Reading a Nanobody Interface on Archaeal Translation Initiation Factor 1A

Two phenylalanines on one short helix give this binding site its character: big, flat, greasy side chains with lysines and acidic residues close by. The target is translation initiation factor 1A from Archaea, a small protein that helps start protein synthesis on the ribosome. The binder is a nanobody, which reaches its target mostly through three loops, CDR1, CDR2 and CDR3. Both the structures and the outcomes here come from a structure prediction model; no experiment has tested them.

Target sequence: MAYYKKRKNEPDEEHVRVILPNKNKGEVFGYIERKAGAYRMYVRCADGKVRMCRIPGAKRRRMWIRENDLVIIKPWELEEDTKGDIVHLYTKGQEANLRGRGFLKAFETEI
Starting nanobody: QVQLVESGGGLVQPGRSLRLSCAASGYIIEFFSVAWYRQAPGKQRELVASISSSGKAKYADSVKGRFTISRDNGKNTVYLQMNSLKPEDTAVYYCNVAVTNYWGQGTQVTVSS

Residues are counted straight along each chain as shown, not by an antibody numbering scheme. The two phenylalanines are Phe103 and Phe107. In the starting model, CDR1 does much of the work: binder Phe31 lies among target Leu20, Pro21, Lys23, Phe29 and Phe103, while binder Phe32 reaches Ala46, Ala106 and Phe107. Binder Glu30 forms a salt bridge with target Lys23. From CDR3, binder Val99 joins Phe32 against the same three target residues. Each variant below is compared with the reference, meaning the best design so far, which at first is the starting nanobody. Try to guess each answer before reading on.

Is Val99Lys, in CDR3, a mutation I'd regret ordering, binding-wise? Probably; predicted binding gets much worse, and the reference stays as it is. Val99 sits against target Ala46, Ala106 and Phe107. With lysine there, the model no longer settles on a trustworthy placement, so there are no new contacts to read. The likely reason is that a charged side chain is a poor match for an apolar patch.

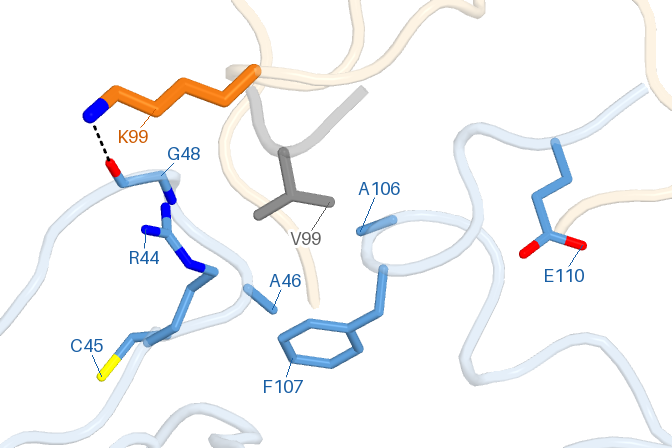
Close-up of Val99Lys, with the old side chain in gray, the new one in orange and target residues, including Ala46, Ala106 and Phe107, in blue. Dashes in these pictures mark polar contacts in a single prediction; the discussion ignores those that don't recur across predictions.

Does the Ser33Arg variant, changed in CDR1, still hold onto the target as well as before? Yes, just about as well, by prediction, so the reference is kept. Ser33 shares a backbone-to-backbone hydrogen bond with target Ala46 and touches Asp47. Arg33 loses that bond, but its side chain makes one to the backbone of Asp47 and still touches that residue. Binder Asn101 also picks up contact with target Ile111. Perhaps the gains simply offset the loss.

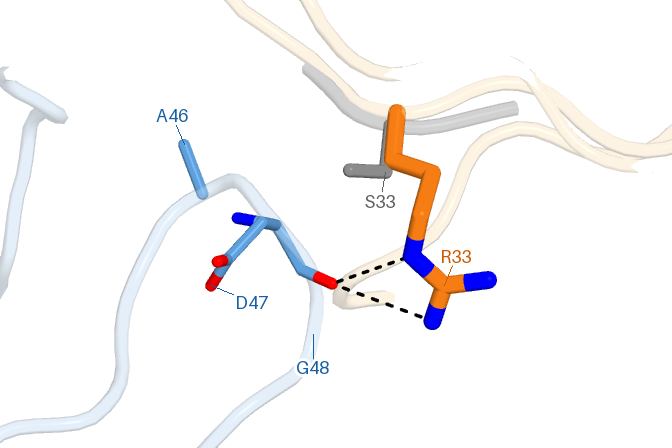
Close-up of Ser33Arg beside target Ala46, Asp47 and Gly48.

How does predicted affinity change with Thr100Ser, in CDR3? It rises, and the variant becomes the new reference. Thr100 makes only faint contact with target Ala106; Ser100 is just as marginal, grazing Ala106 and Ile111. Serine is the smaller of the two and keeps the hydroxyl group, but contacts this slight do not explain the gain.

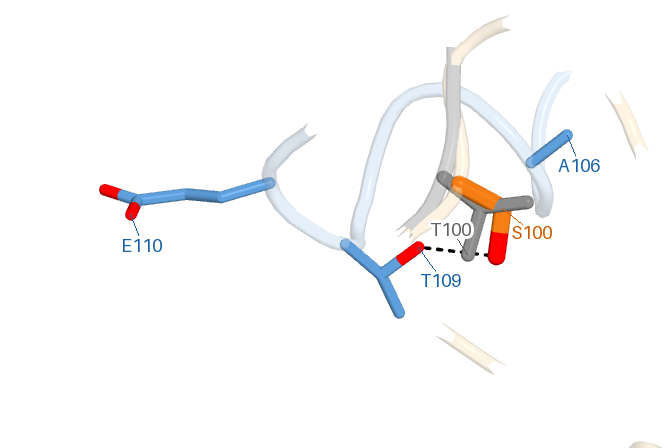
Close-up of Thr100Ser near target Ala106, Thr109 and Glu110.

Relative to the reference, would Ala98Tyr be expected to raise or lower binding to the target? Lower it, most likely, so the mutation is dropped. Ala98, in CDR3, is a tiny side chain lying against target Asp47. Tyr98 touches the same residue and no other. A large aromatic ring may simply be harder to accommodate here than alanine's single methyl group.

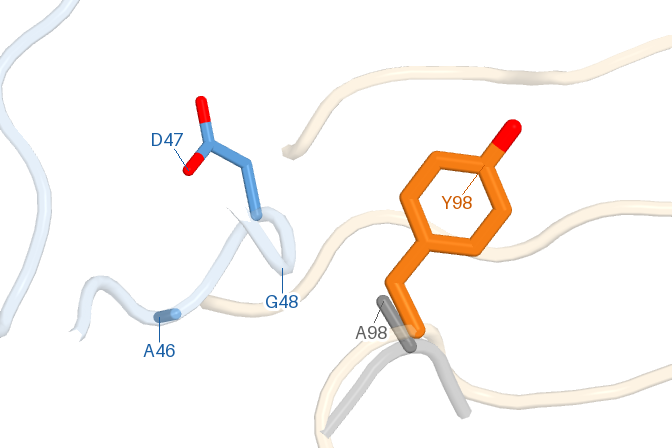
Close-up of Ala98Tyr next to target Ala46, Asp47 and Gly48.

Quick question: does Tyr27Val, at the start of CDR1, make the binder bind the target better? Yes, predicted binding goes up, and Val27 joins Ser100 in the reference. Tyrosine and valine both lie against target Lys105 and Ala106, so the direct contacts barely differ. Elsewhere, the side chain of binder Tyr102 gains a hydrogen bond to the backbone of target Glu108, while binder Ile28 loses its backbone-to-backbone bond with Gly102. A compact, apolar side chain may suit this spot better than a large ring with a hydroxyl.

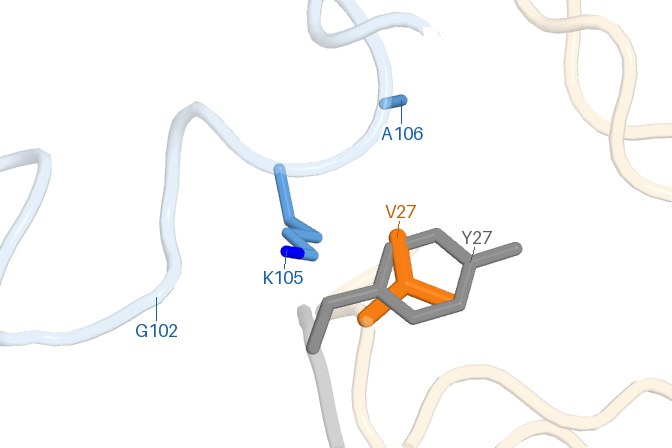
Close-up of Tyr27Val against target Gly102, Lys105 and Ala106.

Is Val27Thr, at that same position, a mutation I'd regret ordering? Probably; predicted binding gets worse, and valine stays. Threonine is close to valine in size but carries a hydroxyl. It still touches target Lys105, and its side chain now makes a hydrogen bond to the backbone of Ala106 in place of valine's packing there. The bond between Ile28 and Gly102 returns too. Two hydrogen bonds gained and a worse prediction: the likely lesson is that apolar character matters more here.

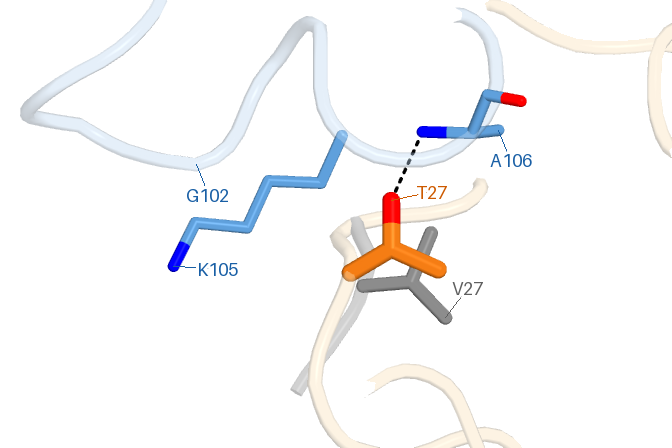
Close-up of Val27Thr against target Gly102, Lys105 and Ala106.

Does the Ser100Val variant still hold onto the target as well as before? No, it is predicted to hold on far less well, and the reference keeps Ser100. Serine rests against target Ala106. Valine touches more, reaching Ala106, Phe107 and Glu108, yet the prediction drops sharply. Extra contact is not automatically good contact. Valine has no hydroxyl, whereas serine and the original threonine both do, so a polar group may be favored here.

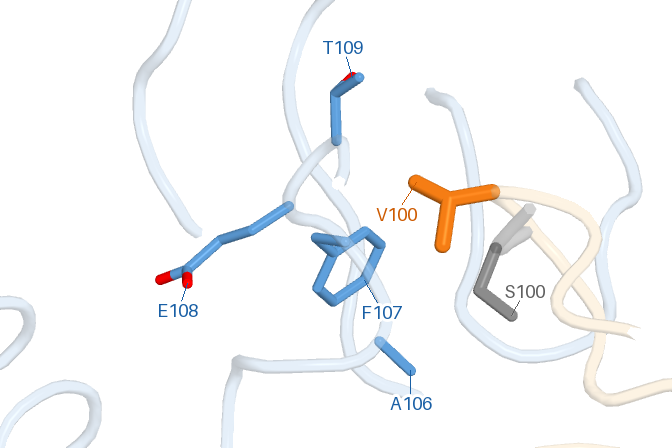
Close-up of Ser100Val near target Ala106, Phe107, Glu108 and Thr109.

How does predicted affinity change with Phe31Tyr, in CDR1? It rises, and Tyr31 enters the reference alongside Val27 and Ser100. The phenylalanine is surrounded by target Leu20, Pro21, Lys23, Phe29 and Phe103, and the tyrosine touches exactly the same five. The aromatic ring is kept and a hydroxyl is added. That bit of polarity may suit a pocket that mixes greasy residues with a lysine, though the contacts show no new bond.

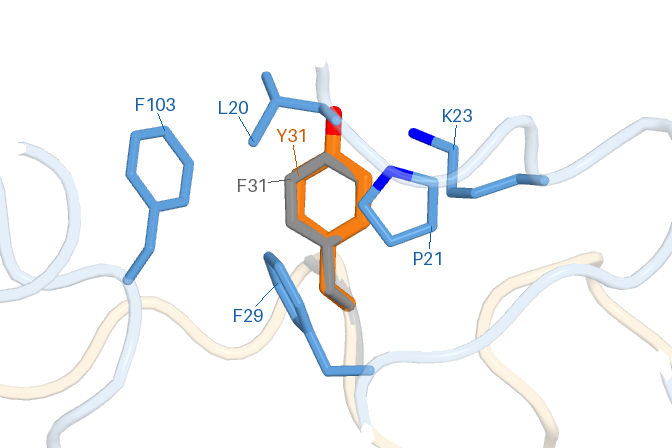
Close-up of Phe31Tyr among target Leu20, Pro21, Lys23, Phe29 and Phe103.

Relative to the reference, would Ser53Asp, in CDR2, be expected to raise or lower binding? Lower it, most likely, so serine is retained. Ser53 lies against target Lys23, and Asp53 does the same. On paper, a negative charge beside a lysine sounds helpful, but no salt bridge appears in the model. The contacts leave the loss unexplained.

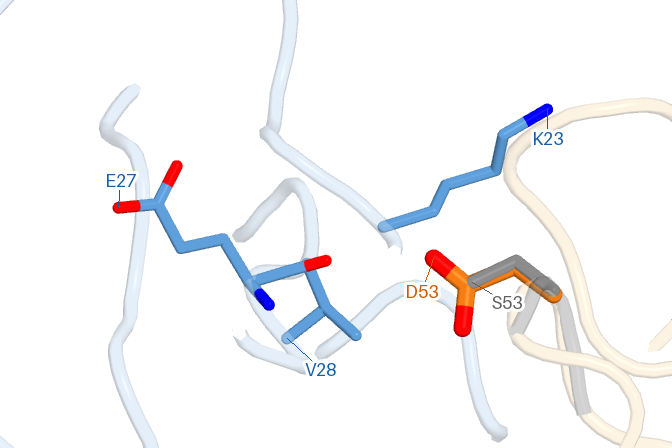
Close-up of Ser53Asp near target Lys23, Glu27 and Val28.

Another quick one: does Phe32Val, in CDR1, make the binder bind the target better? No, it is predicted to bind much worse, and Phe32 stays. The phenylalanine spans target Ala46, Ala106 and Phe107; the valine reaches only Ala46. Binder Ala98 also loses its contact with Asp47. The side chain of Ser100 gains a hydrogen bond to the backbone of Ala106, but that does not rescue the prediction. Valine is apolar too, so what is missing is probably the size of the aromatic ring.

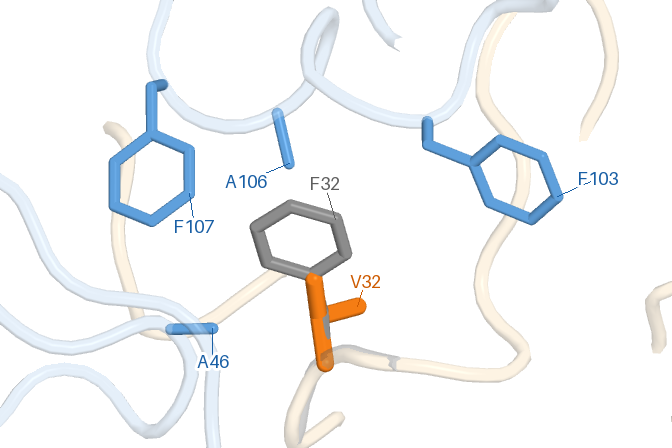
Close-up of Phe32Val beside target Ala46, Phe103, Ala106 and Phe107.

Is Asn101Arg, in CDR3, something I'd regret ordering? Probably; predicted binding gets worse, and the reference is unchanged. Asn101 only grazes target Thr109 and Glu110. Arginine might be hoped to pair with that glutamate, but the model gives it no lasting contact at all. Binder Ser54 gains a contact with target Lys23, with no evident benefit. Losing a faint touch is thin evidence, so the cause stays open.

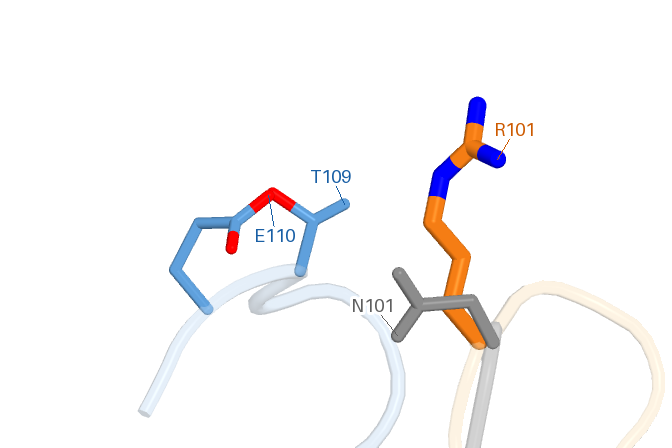
Close-up of Asn101Arg near target Thr109 and Glu110.

Does the Ala98Lys variant still hold onto the target as well as before? Yes, about equally well, by prediction, which is not enough to replace the reference. Alanine sits against target Asp47, while lysine makes only passing contact with Asp47 and Gly48. Around it, Ser54 comes to touch Lys23, and Val99 both touches target Arg44 and hydrogen-bonds to it through its own backbone. Lysine is long but flexible, which may be why it is tolerated better than tyrosine was.

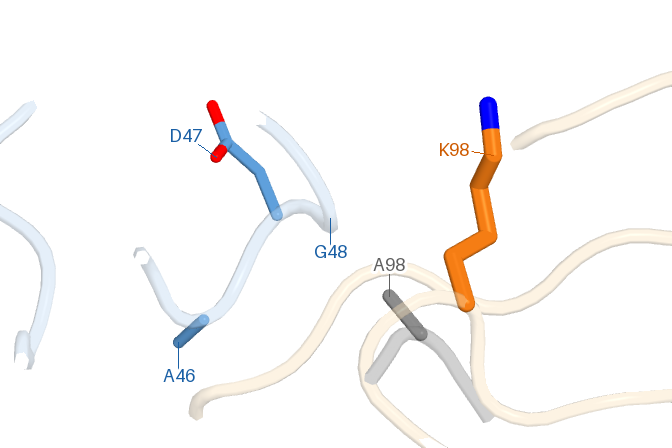
Close-up of Ala98Lys next to target Ala46, Asp47 and Gly48.

How does predicted affinity change with Ser33His, in CDR1? It falls steeply, and serine stays in the reference. Locally, little seems to happen: histidine keeps the backbone bond with target Ala46 and the contact with Asp47. Farther off, however, binder Lys58 loses its salt bridge with target Asp81. That loss may contribute, although it hardly accounts for so large a drop with any certainty.

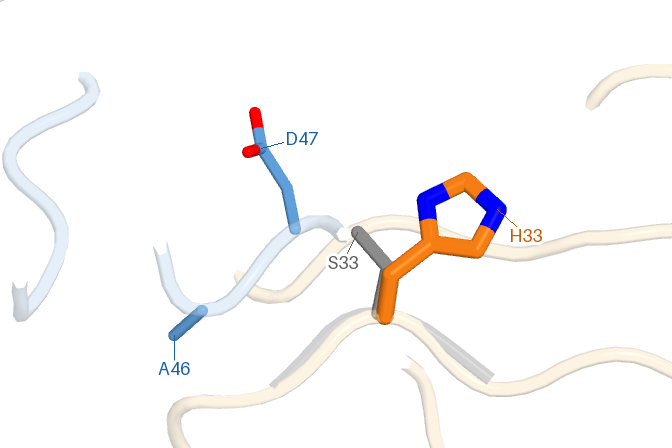
Close-up of Ser33His beside target Ala46 and Asp47.

Relative to the reference, would Ser33Lys be expected to raise or lower binding? Lower it, most likely, so Ser33 is kept again. Lysine holds the backbone bond with target Ala46, still touches Asp47, and adds a side-chain hydrogen bond to the backbone of Asp47. It also brings its positive charge near target Lys49. Repulsion between the two lysines may outweigh the added bond.

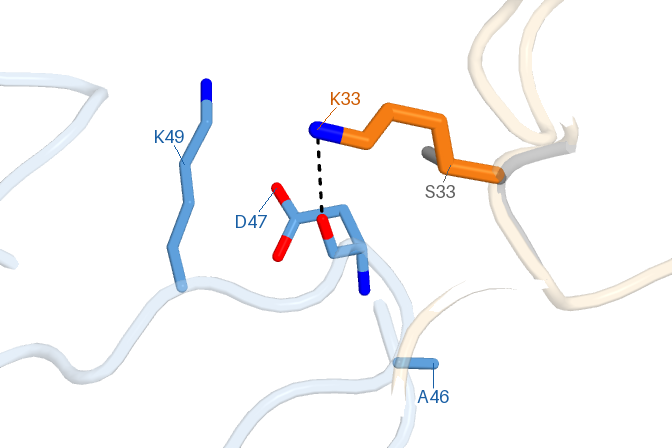
Close-up of Ser33Lys near target Ala46, Asp47 and Lys49.

Does Ala98Tyr make the binder bind better now that the reference carries Val27, Tyr31 and Ser100? No, it is again predicted to bind worse, and alanine remains. This time tyrosine touches target Gly48 as well as Asp47. Meanwhile, binder Glu30 loses its packing against Lys23, and the salt bridge between binder Lys58 and target Asp81 disappears. The bulky ring may be gaining its contact at the expense of others.

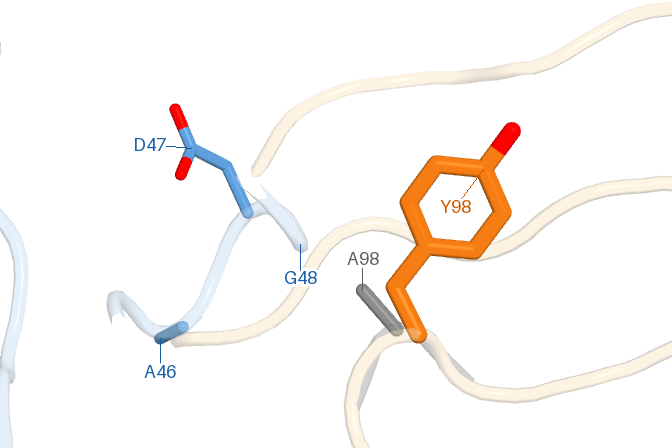
Close-up of Ala98Tyr, tried on the updated reference, next to target Ala46, Asp47 and Gly48.

Is Lys56Leu, in CDR2, something I'd regret ordering? Very probably; predicted binding gets much worse, and the lysine stays. Lys56 forms a salt bridge with target Glu80. Leucine has no charge to offer and finds no stable contact on the target. Losing that pairing of opposite charges is the likely reason.

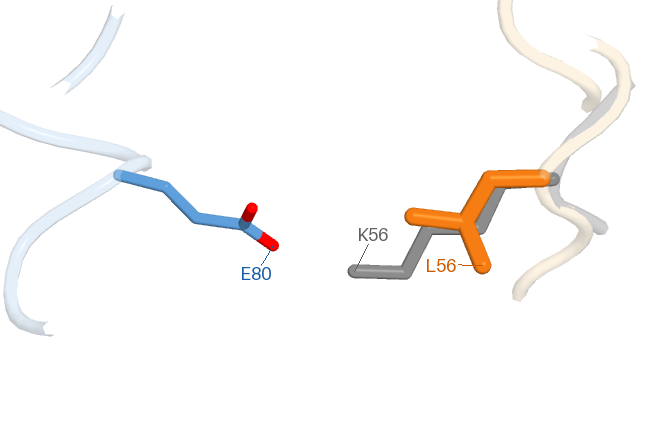
Close-up of Lys56Leu near target Glu80.

Does the Val99Glu variant, in CDR3, still hold onto the target as well as before? No, it is predicted to hold on far less well, and Val99 is retained. Valine's neighbors are target Ala46, Ala106 and Phe107. With glutamate, as with lysine, the model finds no placement it can stand behind. Since both signs of charge fail, the trouble is probably charge itself in an apolar patch.

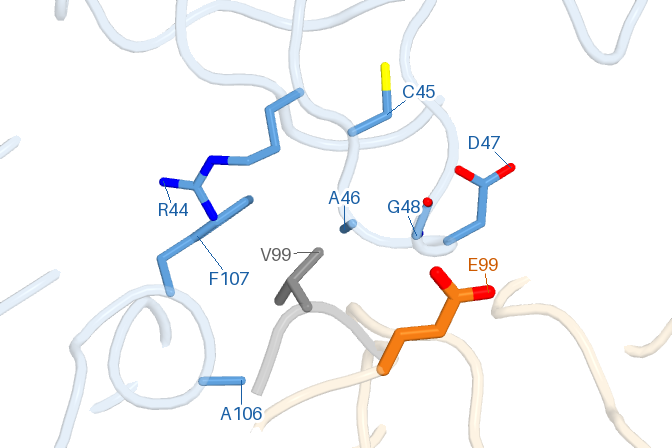
Close-up of Val99Glu, laid onto the earlier design's pose, with target residues including Ala46, Ala106 and Phe107.

The overall best design is therefore the starting nanobody with three mutations, Tyr27Val, Phe31Tyr and Thr100Ser. It is predicted to bind far better than the start, and its modelled interface is confident.

Final nanobody: QVQLVESGGGLVQPGRSLRLSCAASGVIIEYFSVAWYRQAPGKQRELVASISSSGKAKYADSVKGRFTISRDNGKNTVYLQMNSLKPEDTAVYYCNVAVSNYWGQGTQVTVSS

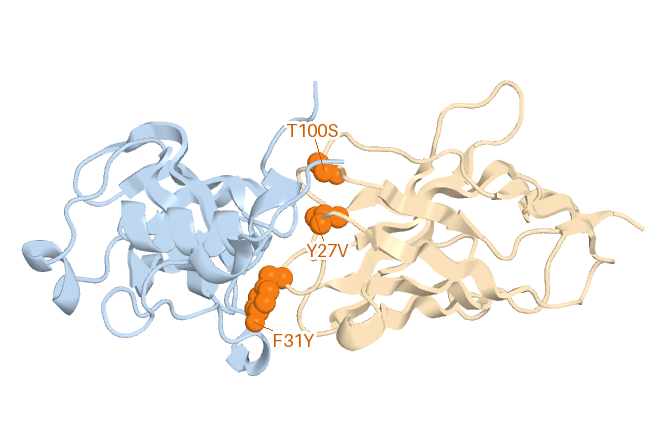
The whole final complex, target in pale blue and binder in pale orange, with the side chains that differ from the start shown as orange spheres.

What does this target want from a binder? The predictions favor a greasy core facing Ala46, Ala106 and Phe107. Position 99 needs an apolar side chain such as valine, since either charge is heavily penalized. Position 32 needs a large aromatic one, since valine falls well short of phenylalanine. Next door, position 31 favors an aromatic ring among Leu20, Pro21, Lys23, Phe29 and Phe103, with tyrosine ahead of phenylalanine. Position 27 favors compact, apolar valine over both tyrosine and threonine.

Around that core, charge helps where it finds a partner. Lys56 facing Glu80 looks important, and it is sensible to keep Glu30 with Lys23 and Lys58 with Asp81, though neither binder residue was itself varied. Adding charge elsewhere is not a safe bet: aspartate at 53 and arginine at 101 are both predicted to hurt.

Small side chains suit the tighter spots. Serine is favored at 100, over threonine and especially valine. Alanine at 98 beats tyrosine twice, while lysine merely matches it. At 33, serine is the safe choice: arginine matched it in the original design, but lysine and histidine lowered the later reference. Above all, avoid charge in the apolar patch, and don't count contacts or hydrogen bonds as proof of improvement; several variants here gain them and are still predicted to bind worse.